# Mutating a nanobody against a putative bacterial acetyltransferase

Target, a putative acetyltransferase from bacteria: MRLECRPMTPQTPQPLTFDSLDTSSRDAVAELFTRTFTASEGEREGILVGNLASELAGLIDDQEVMAIGARQGDALVGCVIFSHLQFEHASRIFMLSPLAVRTAFQRQGIGSQLIRHGLEELQRRSVAVVVTYGDPAFYGKAGFQPIAPGTIQPPFPLSQPQGWLGCSLMGEPLPALPGRPTCVRPFRNPAYW

Starting nanobody (VHH): QVQLQESGGGLVQAGGSLRLSCVASGRTVSDNLMVWFRQAPGKERKFVAAIRWETTDYAESVKGRFTISRDNAKNTVHLQMNSLKPEDTAVYYCHSRGGLFGPGYWGKGTQVTVSS

Computed backbone of the complex, before any changes:
Amino acid sequence: MRLECRPMTPQTPQPLTFDSLDTSSRDAVAELFTRTFTASEGEREGILVGNLASELAGLIDDQEVMAIGARQGDALVGCVIFSHLQFEHASRIFMLSPLAVRTAFQRQGIGSQLIRHGLEELQRRSVAVVVTYGDPAFYGKAGFQPIAPGTIQPPFPLSQPQGWLGCSLMGEPLPALPGRPTCVRPFRNPAYW
Amino acid sequence: QVQLQESGGGLVQAGGSLRLSCVASGRTVSDNLMVWFRQAPGKERKFVAAIRWETTDYAESVKGRFTISRDNAKNTVHLQMNSLKPEDTAVYYCHSRGGLFGPGYWGKGTQVTVSS
Repeated sequence: MRLECRPMTPQTPQPLTFDSLDTSSRDAVAELFTRTFTASEGEREGILVGNLASELAGLIDDQEVMAIGARQGDALVGCVIFSHLQFEHASRIFMLSPLAVRTAFQRQGIGSQLIRHGLEELQRRSVAVVVTYGDPAFYGKAGFQPIAPGTIQPPFPLSQPQGWLGCSLMGEPLPALPGRPTCVRPFRNPAYW
Repeated sequence: QVQLQESGGGLVQAGGSLRLSCVASGRTVSDNLMVWFRQAPGKERKFVAAIRWETTDYAESVKGRFTISRDNAKNTVHLQMNSLKPEDTAVYYCHSRGGLFGPGYWGKGTQVTVSS
């Protein structure tokens, strides 16, 4: 999924607000992801990602799926979703995916702000590690680093293993976690990896 | 390390045709999303066409004129551009992404110029 993280002049001043979303935002989240990915990758990819985001947004709770939204006024202009990864002997691991910023609002640092707010909230919940599958150049700026092979496995074999990144929220090196984790149901399609 | 290299751009008169190619290394075109984008001077990069698995998709402005295809043996994606118009003038970029959210890669682009 293409995420644009290029330096930009800050947008002039209508303030953004960043808040946790609940399931009442499901339709707005689906629309955001559908439109954003349609613009970047075509209608079929937009529908695919939008449907995934809709399923995840329908599962938002305080334990397995968390979403942060960026709003300008009442308009949802960005969203990041985090979901739990269950390892056999560890349960404090979340995955960041997906992330979208509305096309007209891109390159203004909103994606990075969404990530920061999400990581801060997960840290307050005593989450130890967040992982993601994505662009190292973008996520590296948010403190994600490559995961050494075999230390934290993805839920499925990856088409591009170099995009498997991790961020420790507890100020310690990324731990070695045996075994392959279980992801939430919407992500349980090998073709997504 | 995925690398994408576009070719086939050039100058053509309106009504003419060009065929662009994108050769991939470090990933197979048959298993991954492959997309053509274009960027006119001073404009944002815009979606043109995509292929993944058995499915193709096109921007409305090019439907019926452009055809995306792939040659798995040469690990290459093509964009056949017919009935070209001056508004098709742009740098055309090849883009690919693994899985749904994996890292994306861009080629350096190939210039297409359609003269009236």

One side of the target site is an acidic, largely helical stretch from Glu41 to Glu45. Beside it lies a hydrophobic patch formed by Val49, Leu52, Pro98, Phe187 and Tyr192, then a more polar surface spanning Tyr133 to Pro136 and Ser159 to Gly163. The binder's CDR3 reaches all three regions, while CDR1, CDR2 and the framework add contacts mainly around the acidic stretch.

All structures and binding effects here come from computation, not measurement. Numbering is sequential along each chain and follows no antibody scheme. Mutations are always in the binder, and each design is compared with its parent, the best design so far.

## Design 1: Gly102Arg

Gly102, in CDR3, only grazes target Tyr133 and Gly134. After Gly102Arg, the binder is predicted to show a large loss in affinity relative to the parent. No reliable binding mode emerges, so there are no new contacts to read. The loop may have no room here for a long side chain. The parent stays.

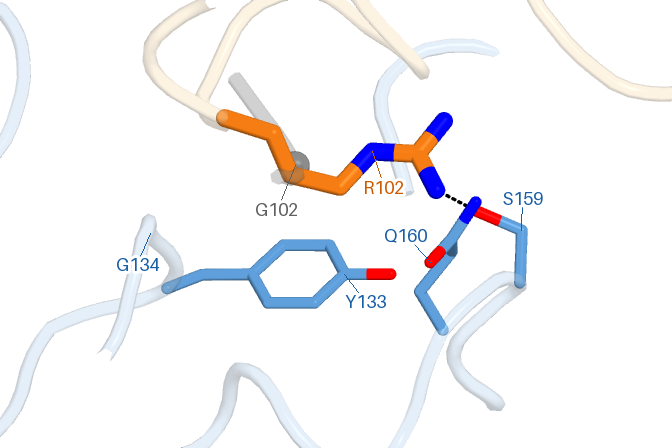
Gly102Arg near target Tyr133 and Gly134, with the old residue in gray, the new one in orange and target residues in blue. These views use one predicted model apiece and draw its polar contacts as dashes; the text follows the consensus of the predictions, so the two can differ.

## Design 2: Gly102Asp and Pro103Val

Next to the lightly touching Gly102, Pro103 rests against target Tyr133, Gly134, Pro136, Gln160 and Gly163. The computed verdict on the pair is a large loss, and the complex cannot be modelled with confidence. Glycine's flexibility and proline's rigid ring may both shape this turn, but their effects are not separated here. Neither mutation is kept.

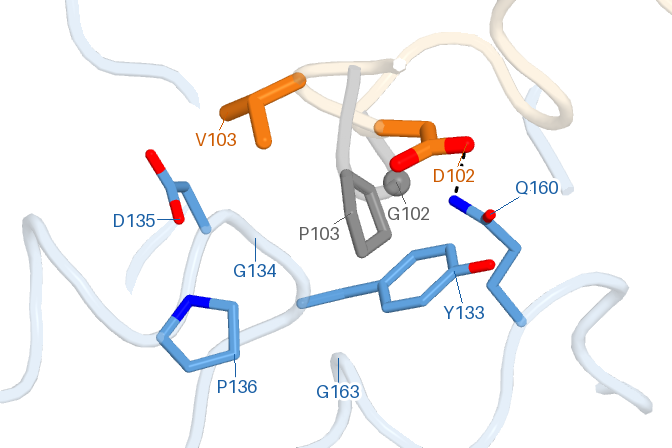
Gly102Asp and Pro103Val with target Tyr133 to Pro136, Gln160 and Gly163.

## Design 3: Tyr105Thr

Tyr105, at the end of CDR3, hydrogen-bonds to target Gln162. In the Tyr105Thr variant, the binder's predicted hold on the target is stronger. Thr105 merely brushes target Gln160, while binder Arg27 and Arg97 stop packing against target Gln160 and Glu41, respectively. These contacts do not explain the gain. This design becomes the parent.

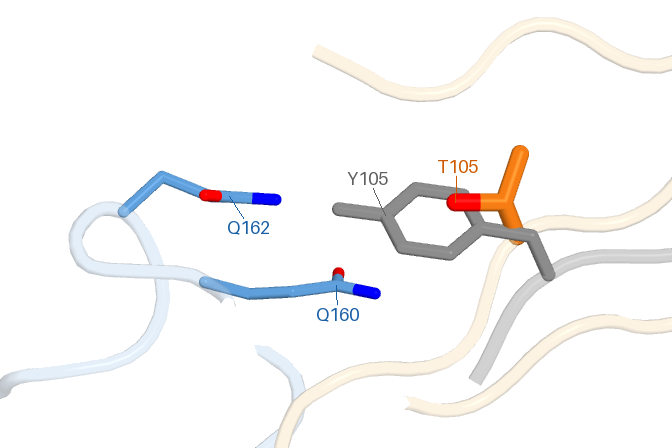
Tyr105Thr beside target Gln160 and Gln162.

## Design 4: Arg27Glu and Ser96Asn

Arg27 in CDR1 hydrogen-bonds to the backbone of target Ser159, and Ser96 in CDR3 just reaches target Gln160. After both mutations, the binder is expected to gain affinity over the parent. Each new side chain only skims Gln160, but the backbone of binder Gly98 now hydrogen-bonds to it. A small resettling of CDR3 may be responsible, though neither mutation can take the credit alone. Both carry forward.

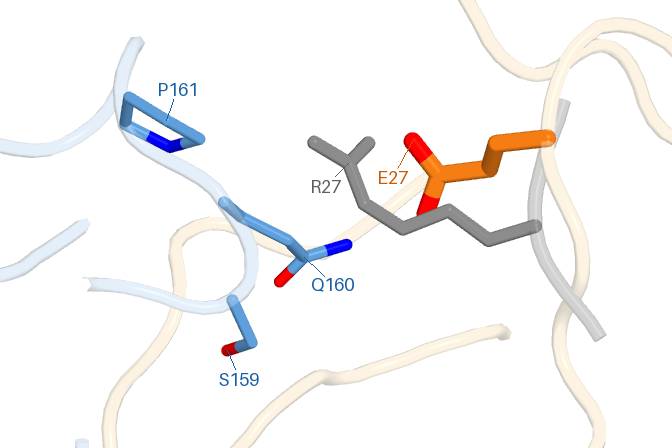
Arg27Glu beside target Ser159, Gln160 and Pro161.

## Design 5: Leu33Arg and Gly104Ser

Leu33 in CDR1 lies against target Glu41 and Glu45, while Gly104 in CDR3 has marginal contact with target Gln160. The computed verdict is a gain.

Arg33 forms salt bridges with both glutamates, hydrogen-bonds to the Glu41 backbone and still packs against Glu45. The Ser104 backbone hydrogen-bonds to target Asp135. Elsewhere, binder Asp57 trades a like-charge approach to target Glu43 for a bond to its backbone, binder Phe101 picks up target Phe187, and binder Gly98 loses its hydrogen bond. A positive side chain plausibly suits this acidic surface better than leucine, although Ser104 may contribute too. This design is the new parent.

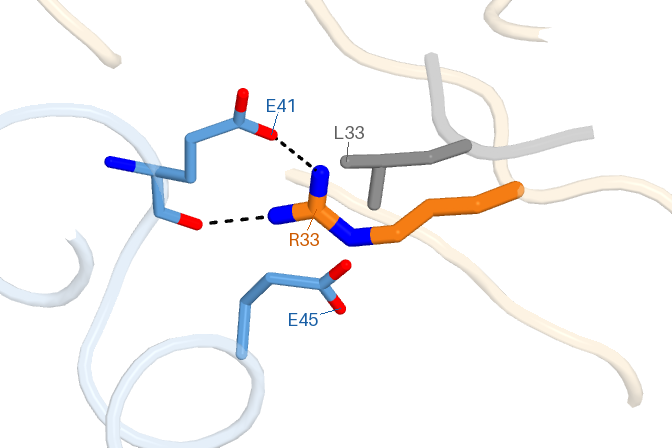
Leu33Arg with target Glu41 and Glu45.

## Design 6: Leu100Pro and Thr105Gly

Leu100 in CDR3 nestles against target Leu48, Val49 and Tyr192, and its backbone hydrogen-bonds to that of Tyr192. Thr105 has no lasting contact. In this variant, the modelled hold on the target is weaker.

Pro100 touches target Glu45, Val49 and Tyr192, but the backbone bond disappears, as do the bond from binder Gly99 to target Ser159 and the salt bridge from binder Arg52 to Glu45. Proline's lack of an amide hydrogen is a likely factor, though Gly105 could also loosen the loop. The parent stays.

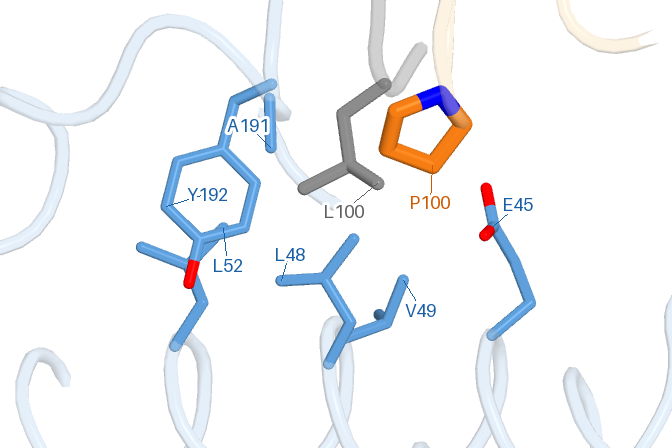
Leu100Pro among target Glu45, Leu48, Val49 and Tyr192.

## Design 7: Arg33His

Arg33 pairs with the charges of target Glu41 and Glu45. After Arg33His, the binder is predicted to lose much affinity relative to the parent. His33 still leans on Glu45 but makes neither the salt bridges nor the bond to the Glu41 backbone. Histidine is shorter and mostly uncharged at neutral pH, which probably accounts for the loss. Arg33 is retained.

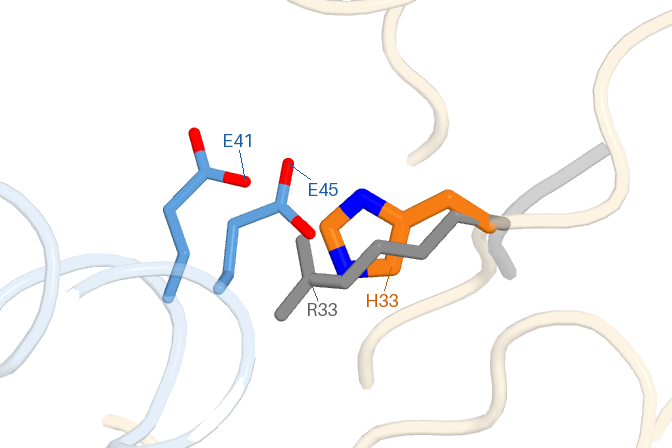
Arg33His with target Glu41 and Glu45.

## Design 8: Gly98Leu

Gly98 in CDR3 makes glancing contact with target Tyr133, Ser159, Gln160 and Trp193. The computed verdict on leucine is a large loss. Leu98 adds a backbone hydrogen bond to Ser159 and packing against Gln160, yet binder Phe101 loses target Phe37 and binder Pro103 loses target Gln162. The extra bulk may displace the rest of the loop, costing more than it adds locally. Gly98 stays.

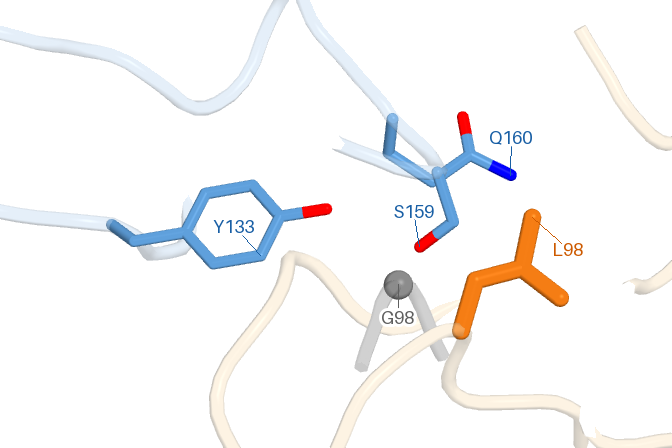
Gly98Leu near target Tyr133, Ser159 and Gln160.

## Design 9: Arg33Gly

This mutation removes the side chain that engages target Glu41 and Glu45. In the Arg33Gly variant, the predicted hold is far weaker. Gly33 makes no persistent contact, and new packing between binder Phe37 and target Ser40 does not compensate. As a single mutation, it supports the idea that the arginine side chain anchors this part of the interface. The parent is unchanged.

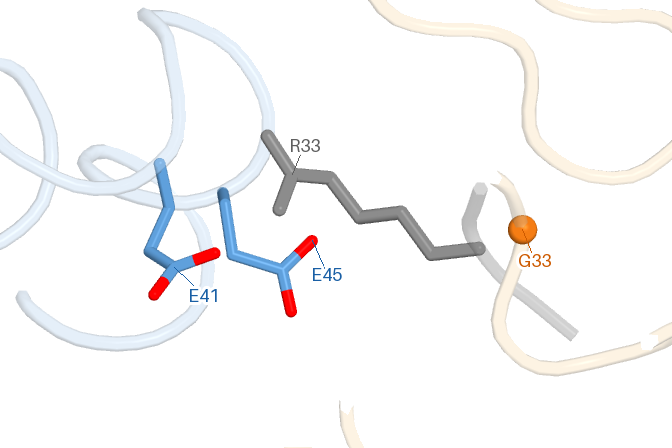
Arg33Gly with target Glu41 and Glu45.

## Design 10: Asp57Tyr and Gly98Asn

Asp57 in CDR2 sits against target Gly42 and Arg44 and hydrogen-bonds to the backbone of Glu43 and Arg44. Gly98 lightly touches the target around Ser159. After these mutations, a large drop in affinity is expected, and no dependable bound arrangement is found. Tyrosine probably cannot reproduce the compact carboxylate's bonds to backbone amides, and asparagine may crowd CDR3, but either could dominate. Both are dropped.

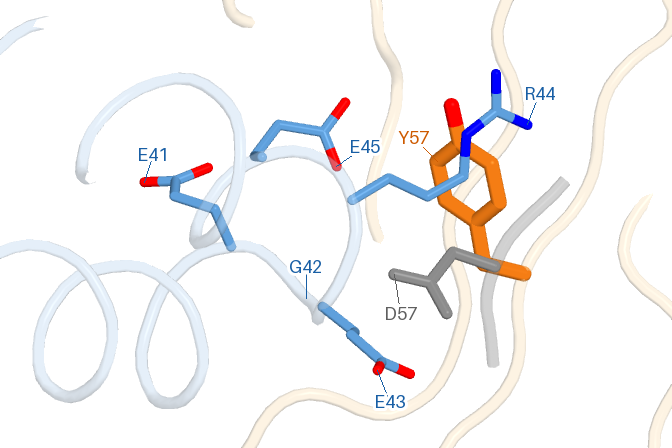
Asp57Tyr along target Glu41 to Glu45.

## Design 11: Asn96Asp and Gly102Ala

In the current parent, Asn96 hydrogen-bonds to target Gln160, and Gly102 grazes target Tyr133 and Gly134. The computed verdict is a large loss.

Asp96 has no stable contact, while Ala102 presses on Tyr133 and Gln160. The backbone bond of binder Leu100 moves from target Tyr192 to Ala191, and binder Phe101 takes over Tyr192. Salt bridges from binder Arg33 to target Glu41 and from binder Arg52 to target Glu45 vanish. The loop appears to slip, perhaps because of the added methyl group, the new charge or both. The parent stays.

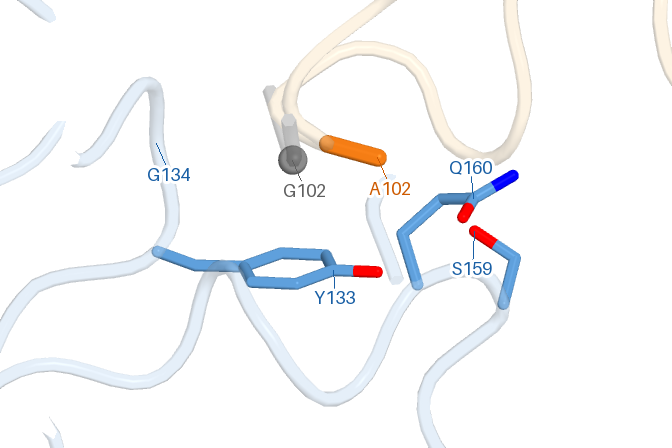
Gly102Ala near target Tyr133, Gly134, Ser159 and Gln160.

## Design 12: Thr55Val and Pro103Ile

Thr55 in CDR2 contacts target Arg44, and Pro103 fits against target Tyr133 to Asp135, Gln160, Gln162 and Gly163. In this variant, the modelled hold is much weaker. Val55 keeps its contact. Ile103 gains target Pro136 and a backbone bond to Gln160 but leaves Tyr133 to Asp135, and binder Arg52 loses its salt bridge. Loss of the proline's close fit is a plausible cause, though Val55 may share the blame. Neither is kept.

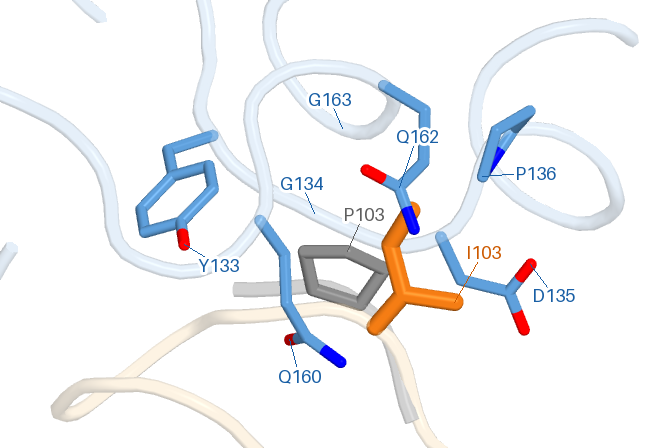
Pro103Ile with target Tyr133 to Pro136, Gln160, Gln162 and Gly163.

## Design 13: Arg33Val and Arg97Lys

Arg33 forms salt bridges with target Glu41 and Glu45, and Arg97 in CDR3 also pairs with Glu41. After both mutations, predicted affinity falls far below the parent's. Lys97 preserves its salt bridge, whereas Val33 offers only packing against Glu45. Binder Asp57 also comes close to the like charge of target Glu43. The contacts suggest position 33 as the main cost, in line with the single mutations there. Both arginines stay.

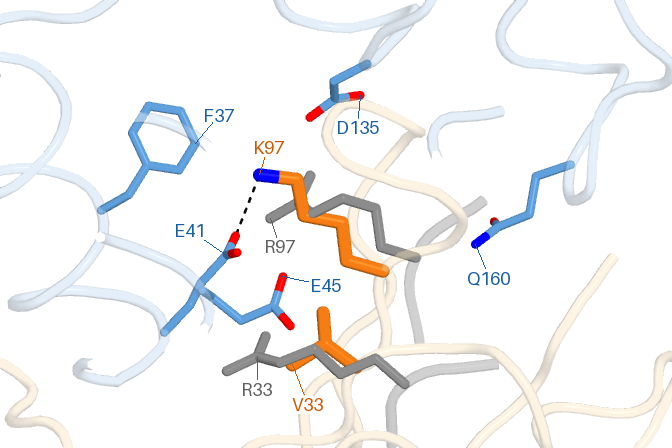
Arg33Val and Arg97Lys with target Phe37, Glu41, Glu45, Asp135 and Gln160.

## Design 14: Arg33Asn and Asn96Tyr

Arg33 engages target Glu41 and Glu45, while Asn96 hydrogen-bonds to target Gln160. The computed verdict on this pair is a large loss. Asn33 finds no steady partner, Tyr96 replaces the hydrogen bond with packing, and binder Phe101 loses target Phe187. Asparagine likely lacks the reach and charge for position 33, while the tyrosine's share remains unresolved. The parent stands.

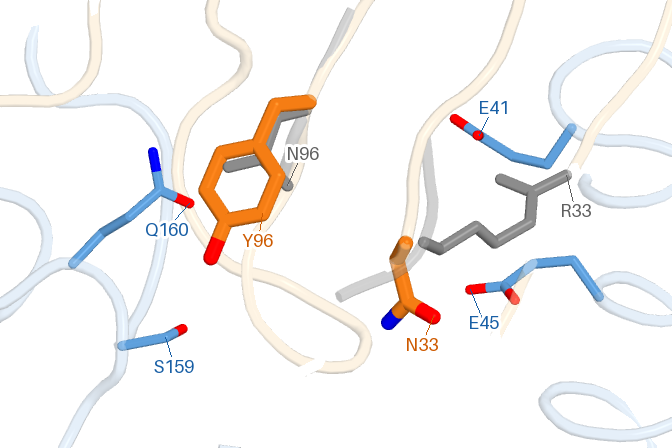
Arg33Asn and Asn96Tyr with target Glu41, Glu45, Ser159 and Gln160.

## Design 15: Asp57Gln and Ser104Arg

Asp57 bonds to the backbone of target Glu43 and Arg44, and the Ser104 backbone bonds to target Asp135. In this variant, the expected hold is far weaker. Those hydrogen bonds are gone, and Gln57 simply rests on Arg44. Arg104 forms a salt bridge with target Glu41, and binder Arg97 replaces binder Arg52 as a partner of target Glu45. Extra positive charge seemingly cannot make up for the lost backbone bonds. Neither mutation carries forward.

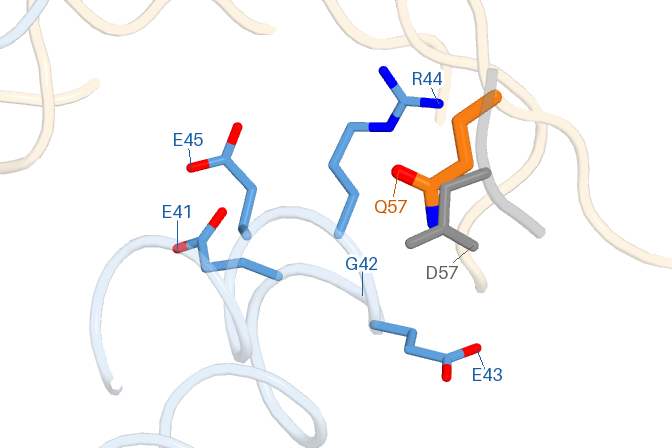
Asp57Gln along target Glu41 to Glu45.

## Design 16: Leu100Gly

Leu100 covers target Leu48, Val49 and Tyr192. After Leu100Gly, the binder is predicted to suffer a large loss in affinity. That packing disappears, and the backbone bond shifts from target Tyr192 to Ala191. Binder Phe101 also loses target Phe187, and binder Arg52 loses its salt bridge. The leucine probably both buries hydrophobic surface and positions its neighbours. It is retained.

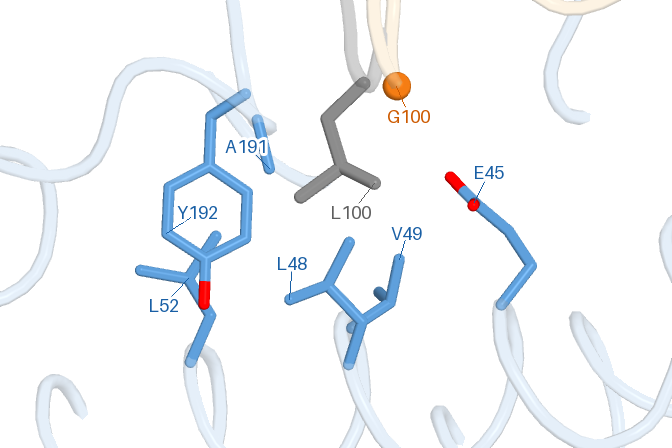
Leu100Gly among target Leu48, Val49, Ala191 and Tyr192.

## Design 17: Arg33Gln

Arg33 combines a hydrogen bond to the backbone of target Glu41 with salt bridges to Glu41 and Glu45. The computed verdict on glutamine is a large loss. Gln33 keeps the hydrogen bond but gives up the salt bridges and the packing on Glu45. That bond alone appears insufficient without arginine's charge and length. The parent stays.

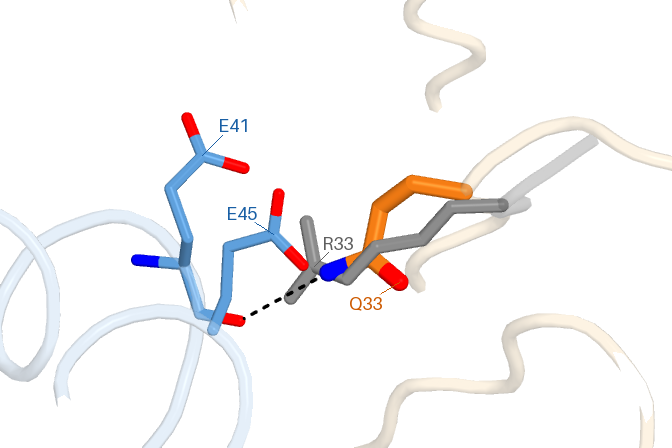
Arg33Gln with target Glu41 and Glu45.

## Design 18: Gly99Met and Phe101Ser

In CDR3, the Gly99 backbone hydrogen-bonds to target Ser159, and Phe101 sits among target Phe37, Val49, Leu52, Pro98 and Phe187. In this variant, the predicted hold is much weaker, and the binder's placement is too uncertain to assign contacts. Small, polar serine would probably leave the hydrophobic pocket unfilled, and methionine could strain the loop. Their effects cannot be separated, and neither is kept.

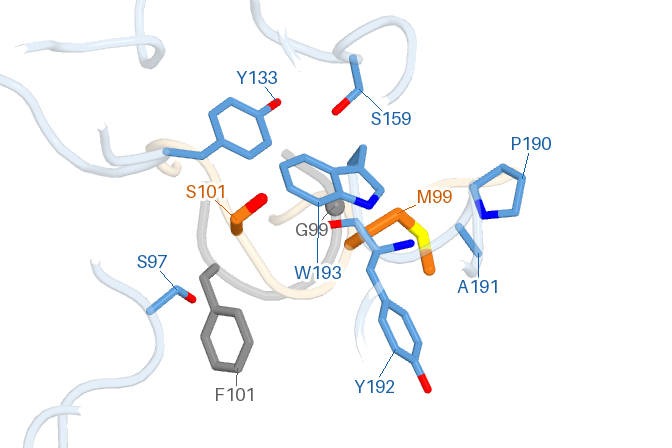
Gly99Met and Phe101Ser, laid onto the parent's pose, with target Ser97, Tyr133, Ser159 and Pro190 to Trp193.

## The resulting nanobody

The best design overall is design 5: QVQLQESGGGLVQAGGSLRLSCVASGETVSDNRMVWFRQAPGKERKFVAAIRWETTDYAESVKGRFTISRDNAKNTVHLQMNSLKPEDTAVYYCHNRGGLFGPSTWGKGTQVTVSS

It carries Arg27Glu, Leu33Arg, Ser96Asn, Gly104Ser and Tyr105Thr. It is predicted to bind far better than the starting nanobody, and its interface is modelled with confidence.

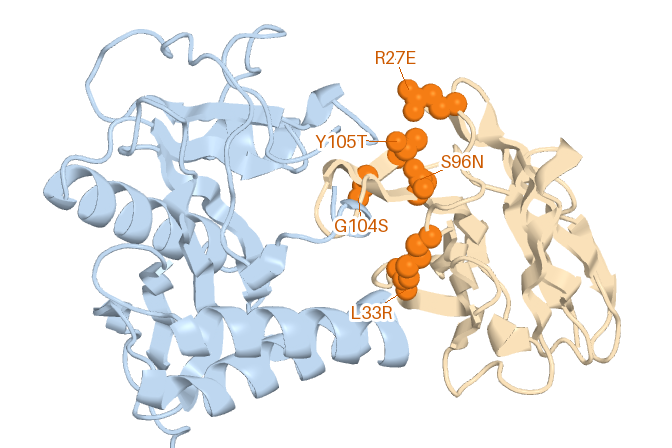
The whole final complex, with the target in pale blue, the binder in pale orange and side chains that differ from the start as orange spheres.

## What this target wants from a binder

At the acidic stretch, the predictions favor a long, positive side chain at binder position 33, where arginine reaches target Glu41 and Glu45. Histidine, glycine and glutamine each fall far short. Binder Arg52 and Arg97 add salt bridges, and the short carboxylate of binder Asp57 appears suited to the backbone of target Glu43 and Arg44, although it is only replaced in paired mutations.

At the hydrophobic patch, they favor substantial nonpolar side chains: binder Leu100, with its backbone free to bond to target Tyr192, and, on less direct evidence, aromatic Phe101. Around these, they favor a compact CDR3 that keeps Gly98, Gly102 and probably Gly99 and Pro103. Threonine is preferred to tyrosine at binder position 105 for reasons the contacts leave open. Binder Glu27, Asn96 and Ser104 belong to favorable pairs, the last two hydrogen-bonding to target Gln160 and Asp135, respectively, but their individual value is unknown.

The predictions argue against removing the charge at binder position 33, stripping the hydrophobic tip of CDR3 or putting bulk on the glycines around it. A new local contact is no sign of improvement when established contacts elsewhere give way.